Engineering a nanobody against S-adenosylmethionine:tRNA-ribosyltransferase-isomerase

The surface covered by the nanobody comprised two helices, a short loop after the second, and a strand leading into the C-terminal tail. It belonged to S-adenosylmethionine:tRNA-ribosyltransferase-isomerase from Rhodanobacteraceae, and the sequence used may represent a single domain of that protein. All structures and outcomes described here were computed, and none was checked by experiment.

Target sequence: MIRRADPPRQIPVFMVQLPDDELSDTIRACVLQMLGARGTGTTIDIHDAARSVALRIGCDWRDLMRPLRTVATTMIEAGILDATQGEAAVDIRHARGPVRLRLREAAPAWPD

Starting nanobody sequence: EVQLVESGGGLVQAGGSLRLSCVASGIDVGEEGFAWYRQPPGNERDWVATIYLRDPVYADSVKGRFTVSRDNAKNTLYLQMNSLEPEDTATYYCWDYKNRIWGQGTLVTVSS

Here is the predicted structure of the unmutated complex.
Amino acid sequence: MIRRADPPRQIPVFMVQLPDDELSDTIRACVLQMLGARGTGTTIDIHDAARSVALRIGCDWRDLMRPLRTVATTMIEAGILDATQGEAAVDIRHARGPVRLRLREAAPAWPD
Amino acid sequence: EVQLVESGGGLVQAGGSLRLSCVASGIDVGEEGFAWYRQPPGNERDWVATIYLRDPVYADSVKGRFTVSRDNAKNTLYLQMNSLEPEDTATYYCWDYKNRIWGQGTLVTVSS
Repeated sequence: MIRRADPPRQIPVFMVQLPDDELSDTIRACVLQMLGARGTGTTIDIHDAARSVALRIGCDWRDLMRPLRTVATTMIEAGILDATQGEAAVDIRHARGPVRLRLREAAPAWPD
Repeated sequence: EVQLVESGGGLVQAGGSLRLSCVASGIDVGEEGFAWYRQPPGNERDWVATIYLRDPVYADSVKGRFTVSRDNAKNTLYLQMNSLEPEDTATYYCWDYKNRIWGQGTLVTVSS
């Protein structure tokens, strides 16, 4: 578990309509940190990602599931992450059952 | 056409510093997600850092020592590497997530 004391805001998620940038940036940074810490090719459970963000900002992780899915979707569209169930790529917004995230791997071979 | 060109690698003693550059053409550095990766001799590629939107995120092994920045006017990403250790020896690559384009790499050798 990684704790950081540097986020400039501690605004409750449920009450204030934050500029999407601040919450989204926090989610993005936390997800990337978790994946980087686990090494290349590893995955994290989306609920563990939510719990990690919740610890960082001091809220109930269940309230973060919708924002997390939205941010993860944008990161998948940008080519940064993959979402999977087992070996299959999935649409994180509509997947049922356990979903895992990972950094999208660079091509296995260098471009020629 | 999209191209990424790394430079700034070389030989440096442990404890020293280097700054790597990644000059992009055909794309806007400020609008896309980029990463730095490195490949130590005889080993797998390791993720170093990602920059997407505002704040970069770092692998634990380099956090506090490496800093990613960008200069939109020069369309260039930088990797400032401080407190270098022999384990940082690798060919360093920049990566454009959206276009799936690597640069050619620049070799960094850290001697003890």

Residues were numbered sequentially along each chain, without an antibody numbering scheme. In the starting model, the nanobody's second complementarity-determining region (CDR2) lay against the helices, CDR3 met the short loop and the tail, and framework residues added further contacts. Each variant was built on the current lead, the best design up to that point, and compared with it.

Mutation of tyrosine 52 to methionine was predicted to be harmful. This CDR2 tyrosine had rested against target Ala78 and Ile80, whereas the variant could not be placed reliably on the target. A flexible chain may have been a poor substitute for the broad, rigid ring.

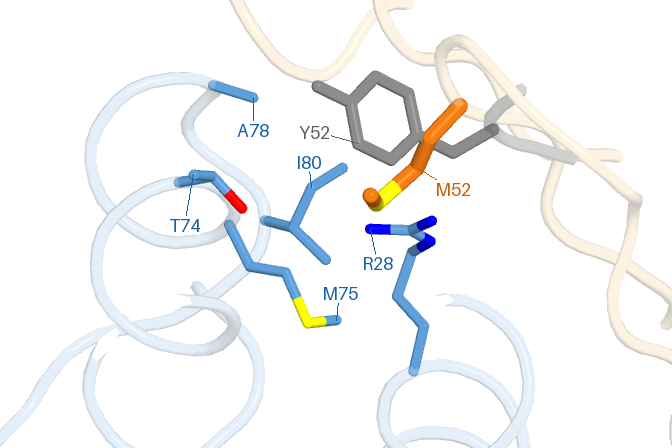
Tyrosine 52 to methionine near target Met75, Ala78 and Ile80, with the old side chain in gray, the new one in orange and target residues in blue. The close-ups each come from a single predicted structure, whose polar contacts are dashed; the text goes by what most predictions agree on, which may be fewer bonds.

Changing valine 57 to tyrosine and tyrosine 97 to isoleucine lowered predicted affinity. Val57 had touched target Ala29, Leu32 and Gln33 on the first helix, while Tyr97 in CDR3 had covered target Gly79 and Ile80 in the short loop. No dependable binding geometry emerged, and the two effects could not be separated.

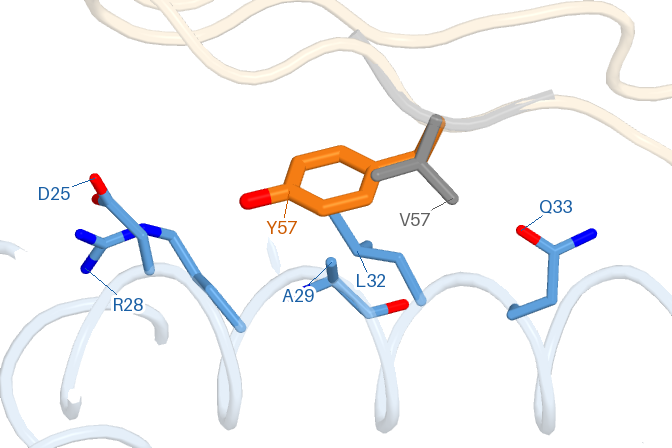
Valine 57 to tyrosine, with target Ala29, Leu32 and Gln33.

A variant combining tyrosine 97 to serine with arginine 100 to lysine was predicted to bind more weakly. Serine removed the ring that had covered the short loop, and lysine kept the positive charge that had sat near target Arg104. The new complex was too uncertain to interpret.

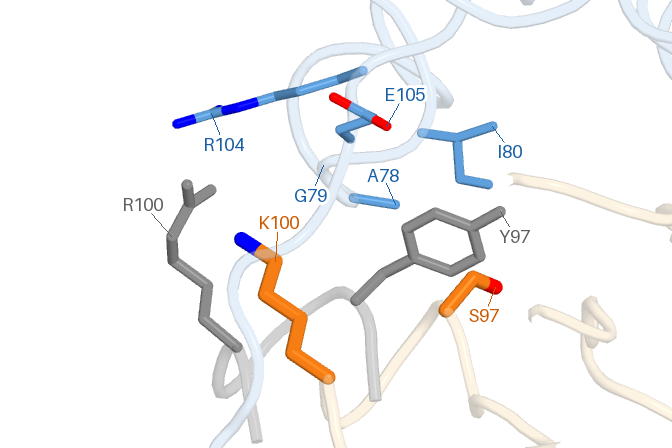
Tyrosine 97 to serine and arginine 100 to lysine, with target Gly79, Ile80 and Arg104.

On mutation of lysine 98 to leucine, computed binding went up sharply. The CDR3 lysine had only grazed target Ala78, but leucine packed against it, plausibly because a nonpolar side chain suited the alanine methyl group. The nanobody also shifted, gaining contacts with target Thr40, Met75 and Ala106 while giving up others, so the benefit may not have been purely local. This variant became the current lead.

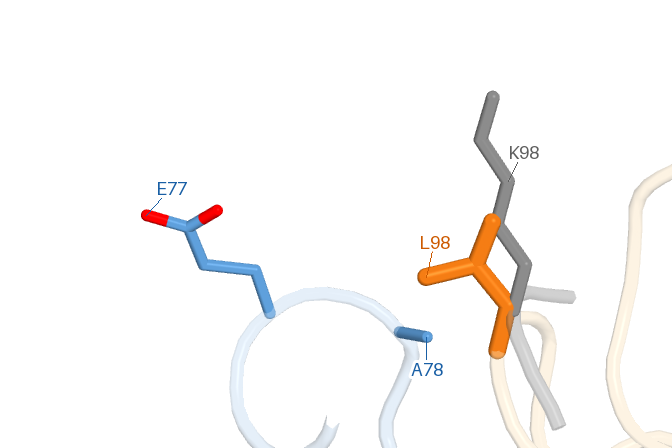
Lysine 98 to leucine, with target Glu77 and Ala78.

Changing tyrosine 52 to isoleucine was computed to be strongly unfavorable. Tyrosine had spanned target Arg28, Met75, Ala78 and Ile80, whereas isoleucine reached only Leu18 and Ile80 in a shifted complex. The salt bridge from nanobody Asp55 to target Arg28 also disappeared. As with methionine, the result suggested that an aliphatic chain could not replace a ring that bridged both helices.

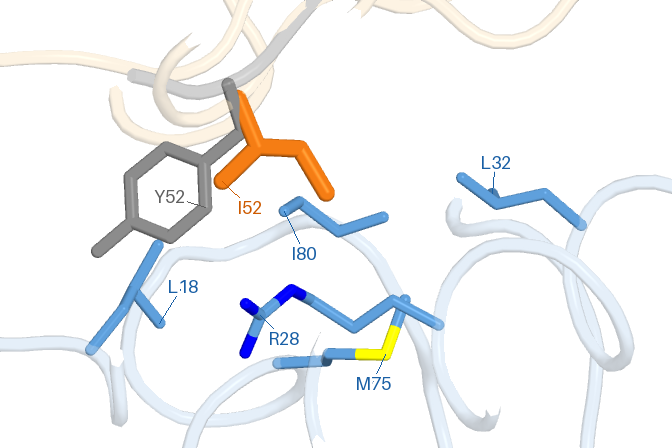
Tyrosine 52 to isoleucine, with target Leu18, Arg28, Met75 and Ile80.

With tyrosine 97 changed to phenylalanine and arginine 100 to serine, predicted affinity was much lower. The original residues had lain against the target's short loop and Arg104, respectively, and the variant had no trustworthy placement. Loss of the hydroxyl, the long arginine side chain or both could have been responsible.

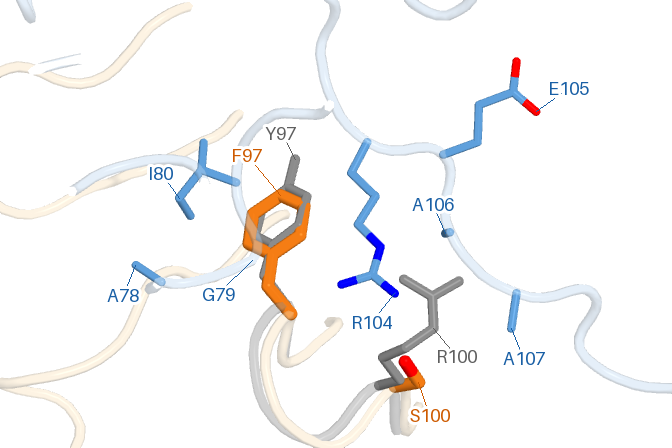
Tyrosine 97 to phenylalanine and arginine 100 to serine, with target Gly79, Ile80 and Arg104.

The variant pairing arginine 54 to lysine with valine 57 to isoleucine was predicted to bind more tightly. Lys54 preserved the salt bridge to target Asp25 and added packing against it. Ile57, one carbon larger than valine, touched target Gln33 as well as Leu32. Either conservative mutation might have improved the fit to the first helix, and both passed into the current lead.

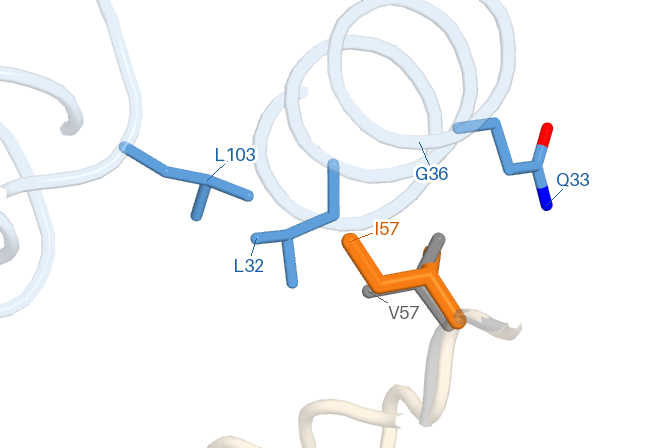
Valine 57 to isoleucine, with target Leu32, Gln33 and Gly36.

Together, tyrosine 52 to phenylalanine, lysine 54 to tyrosine and isoleucine 57 to aspartate were predicted to be very harmful. No reliable complex was obtained. Likely liabilities included removing the positive partner of target Asp25 and placing a carboxylate where isoleucine had met the hydrophobic target Leu32.

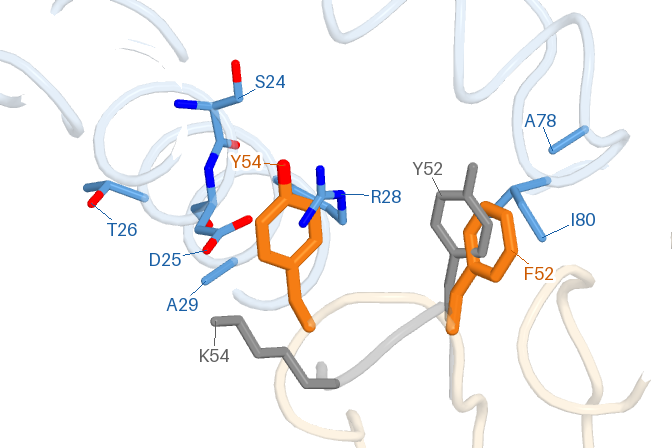
Tyrosine 52 to phenylalanine and lysine 54 to tyrosine, with target Asp25, Arg28 and Ile80.

Mutation of phenylalanine 34 to leucine was predicted to be harmless, though no improvement. Neither side chain at this CDR1 position made lasting contact with the target, and the current lead was retained.

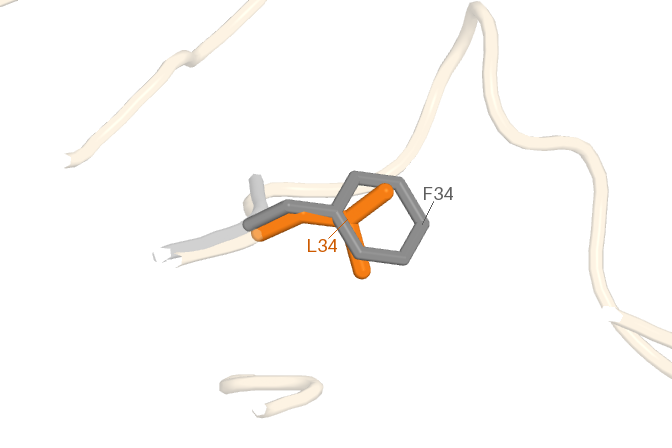
Phenylalanine 34 to leucine, with no target residue close enough to show.

When aspartate 55 was changed to phenylalanine, computed binding went down. Aspartate had contacted target Arg28 and Ala29, forming a salt bridge with the arginine. Phenylalanine instead lay against target Asp21, Glu22 and Asp25 in a different binding orientation. A new backbone hydrogen bond to Asp25 apparently did not make up for the lost arrangement.

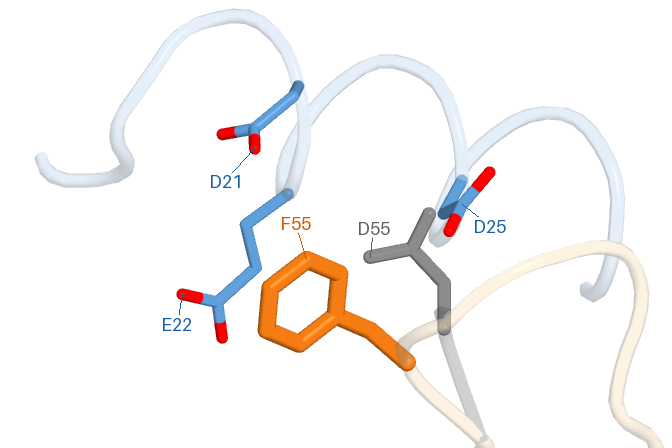
Aspartate 55 to phenylalanine, with target Asp21, Glu22 and Asp25.

Combining tyrosine 52 to phenylalanine, aspartate 55 to tryptophan and isoleucine 57 to leucine gave a much lower predicted affinity. All three new side chains touched target Leu32, but the salt bridge to target Arg28 was gone, as was a hydrogen bond from nanobody Arg100 to the backbone of target Glu105. Added hydrophobic bulk seemed a poor exchange for these polar interactions.

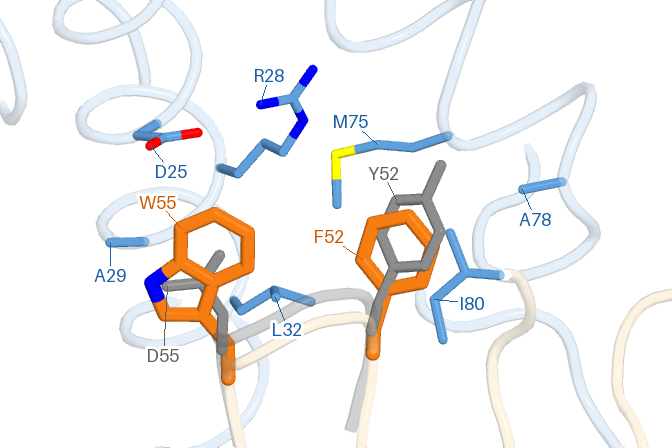
Tyrosine 52 to phenylalanine and aspartate 55 to tryptophan, with target Arg28, Leu32 and Met75.

The combination of phenylalanine 34 to leucine, proline 56 to threonine and leucine 98 to lysine was predicted to be helpful. Positions 34 and 56 had no persistent target contacts before or after. The restored Lys98 exchanged leucine's packing on target Ala78 for a hydrogen bond between the two backbones. Such a bond does not require lysine, so the contacts did not explain why reversing an earlier gain was now tolerated. All three mutations entered the current lead.

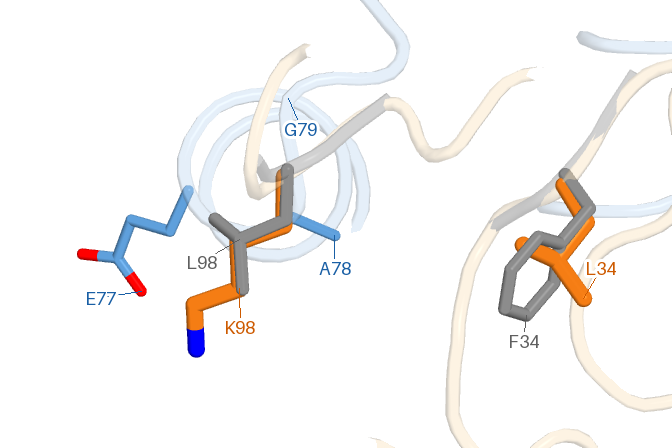
Leucine 98 to lysine and phenylalanine 34 to leucine, with target Glu77, Ala78 and Gly79.

A variant carrying glycine 33 to phenylalanine and isoleucine 57 to valine was predicted to bind far more weakly. Gly33 in CDR1 had scarcely reached target Ile80, while the new ring pressed against target Arg28, Met75 and Ile80. The nanobody shifted, position 57 lost target Leu32, and Tyr52 lost target Ala78. The ring may have competed with Tyr52 for space, although the valine could also have contributed.

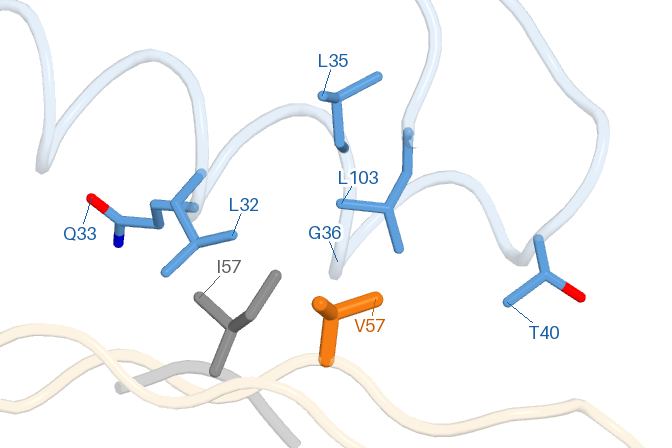
Isoleucine 57 to valine, with target Leu32, Gly36 and Leu103.

Changing glycine 30 to glutamate and glutamate 31 to isoleucine left predicted affinity about the same. These CDR1 positions did not engage the target consistently in either design, and the mutations were not kept.

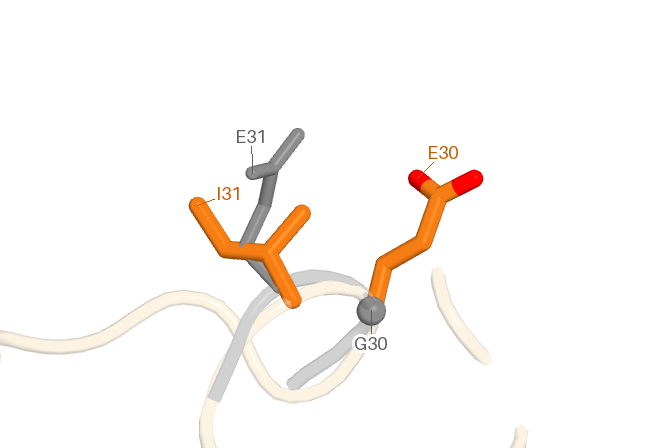
Glycine 30 to glutamate and glutamate 31 to isoleucine, with no target residue close enough to show.

Mutation of glycine 33 to tyrosine was computed to be highly unfavorable. Glycine had sat at the edge of target Ile80, and with tyrosine no convincing complex formed in the model. This single mutation supported the inference that position 33 had little room for an aromatic ring.

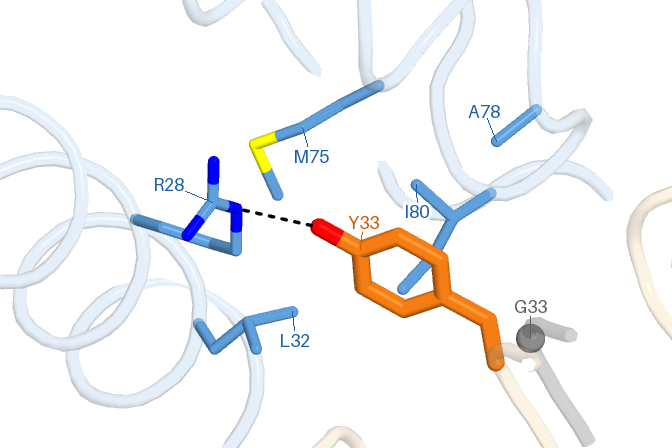
Glycine 33 to tyrosine, with target Arg28, Met75 and Ile80.

After mutation of tyrosine 97 to isoleucine and arginine 100 to leucine, computed binding went down steeply. Ile97 touched target Arg104 in place of Gly79 and Ile80. Arg100 had packed against target Arg104 and Ala107 and bonded to the Glu105 backbone, whereas leucine only brushed Arg104. CDR3 thus appeared to loosen its hold on both the short loop and the tail.

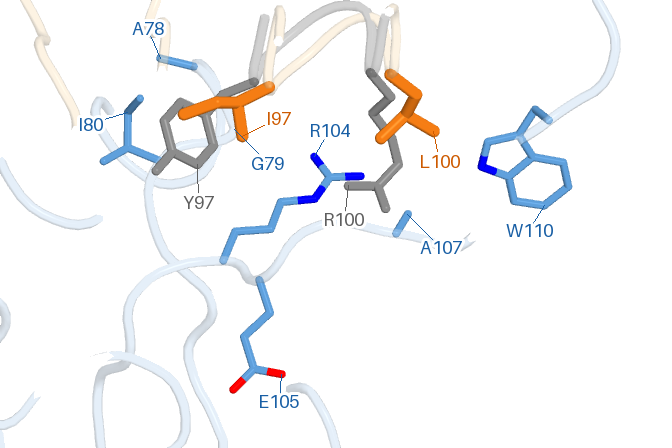
Tyrosine 97 to isoleucine and arginine 100 to leucine, with target Gly79, Ile80, Arg104 and Glu105.

Introducing tyrosine 52 to phenylalanine, leucine 53 to tyrosine and tyrosine 97 to proline made predicted affinity far lower. The two CDR2 positions kept their partners, including target Arg28. Pro97, however, retained only target Gly79, and Arg100 lost its contacts with target Arg104 and Glu105. Proline restricts the backbone and may have distorted CDR3, though its effect was not isolated.

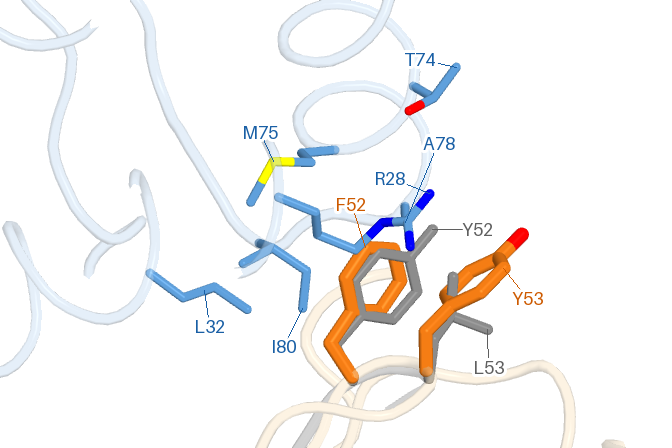
Tyrosine 52 to phenylalanine and leucine 53 to tyrosine, with target Arg28, Met75 and Ile80.

Changing arginine 100 to aspartate was computed to be roughly neutral. Aspartate gave up arginine's contacts with the tail, but also removed a positive charge from beside target Arg104. Nanobody Tyr37 gained a hydrogen bond to the backbone of target Ala106, and Trp95 moved onto target Arg104 and Glu105. Gains and losses may have cancelled, and the current lead kept its arginine.

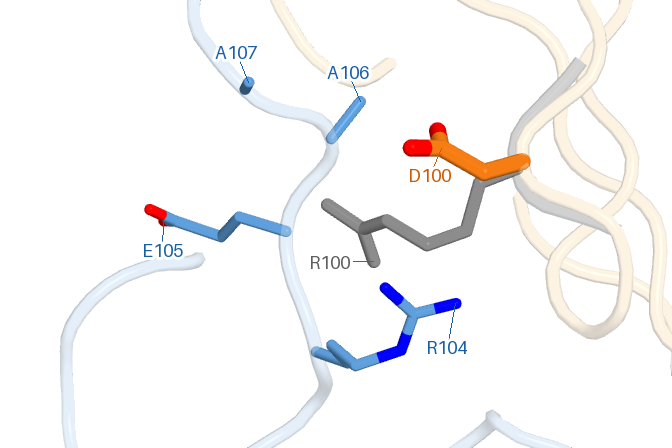
Arginine 100 to aspartate, with target Arg104, Glu105, Ala106 and Ala107.

A variant with tyrosine 52 changed to phenylalanine, lysine 54 to valine and tyrosine 97 to phenylalanine was predicted to bind much more weakly. It lacked the hydroxyls of both rings beside target Ile80 and the charge that had paired with target Asp25. Its position on the target was too uncertain to show which loss mattered.

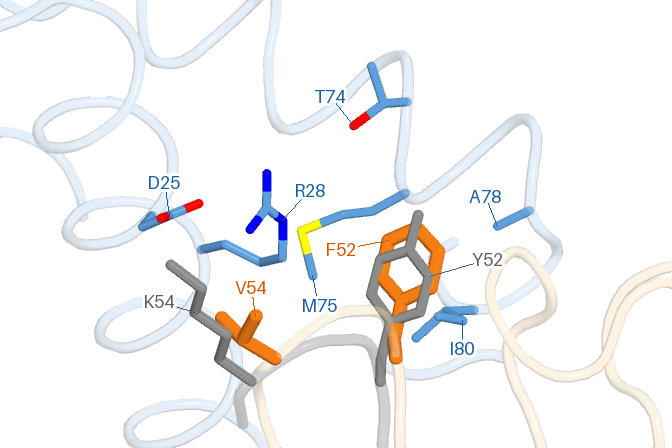
Tyrosine 52 to phenylalanine and lysine 54 to valine, with target Asp25, Arg28 and Ile80.

The best design overall carried phenylalanine 34 to leucine, arginine 54 to lysine, proline 56 to threonine and valine 57 to isoleucine, with position 98 back at its original lysine. Its interface was modelled with confidence, and it was predicted to bind far more tightly than the starting nanobody.

Final nanobody sequence: EVQLVESGGGLVQAGGSLRLSCVASGIDVGEEGLAWYRQPPGNERDWVATIYLKDTIYADSVKGRFTVSRDNAKNTLYLQMNSLEPEDTATYYCWDYKNRIWGQGTLVTVSS

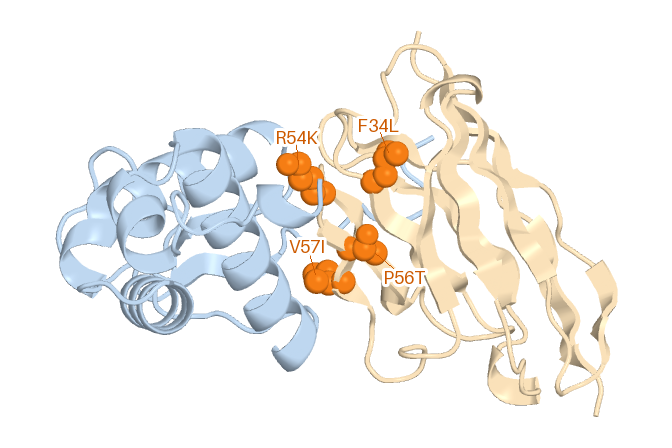
The final complex, with the target in pale blue, the nanobody in pale orange and side chains that differ from the start as orange spheres.

Along the target's helices, the predictions favored a CDR2 with tyrosine at 52 to span target Arg28, Ala78 and Ile80, a positive residue at 54 for target Asp25, and a medium-sized hydrophobic residue at 57 for target Leu32. Lys54 with Ile57 was the best pairing tried. Aspartate was preferred to an aromatic residue at 55, although its salt bridge was absent from the final model.

At the short loop, the predictions favored tyrosine at 97 over target Gly79 and Ile80. Every variant that replaced it lost predicted affinity, though each also carried other mutations. Position 98 could engage target Ala78 through leucine packing or the lysine backbone, depending on context, and position 100 tolerated charge reversal. Nanobody Tyr37, Arg45, Trp47, Trp95 and Trp102 covered the strand and tail but were never varied. The changes to avoid, according to the predictions, were aliphatic residues at 52, aromatic rings at 33 or 55, and combinations that sacrificed either of the tyrosines at 52 and 97 or the positive charge at 54.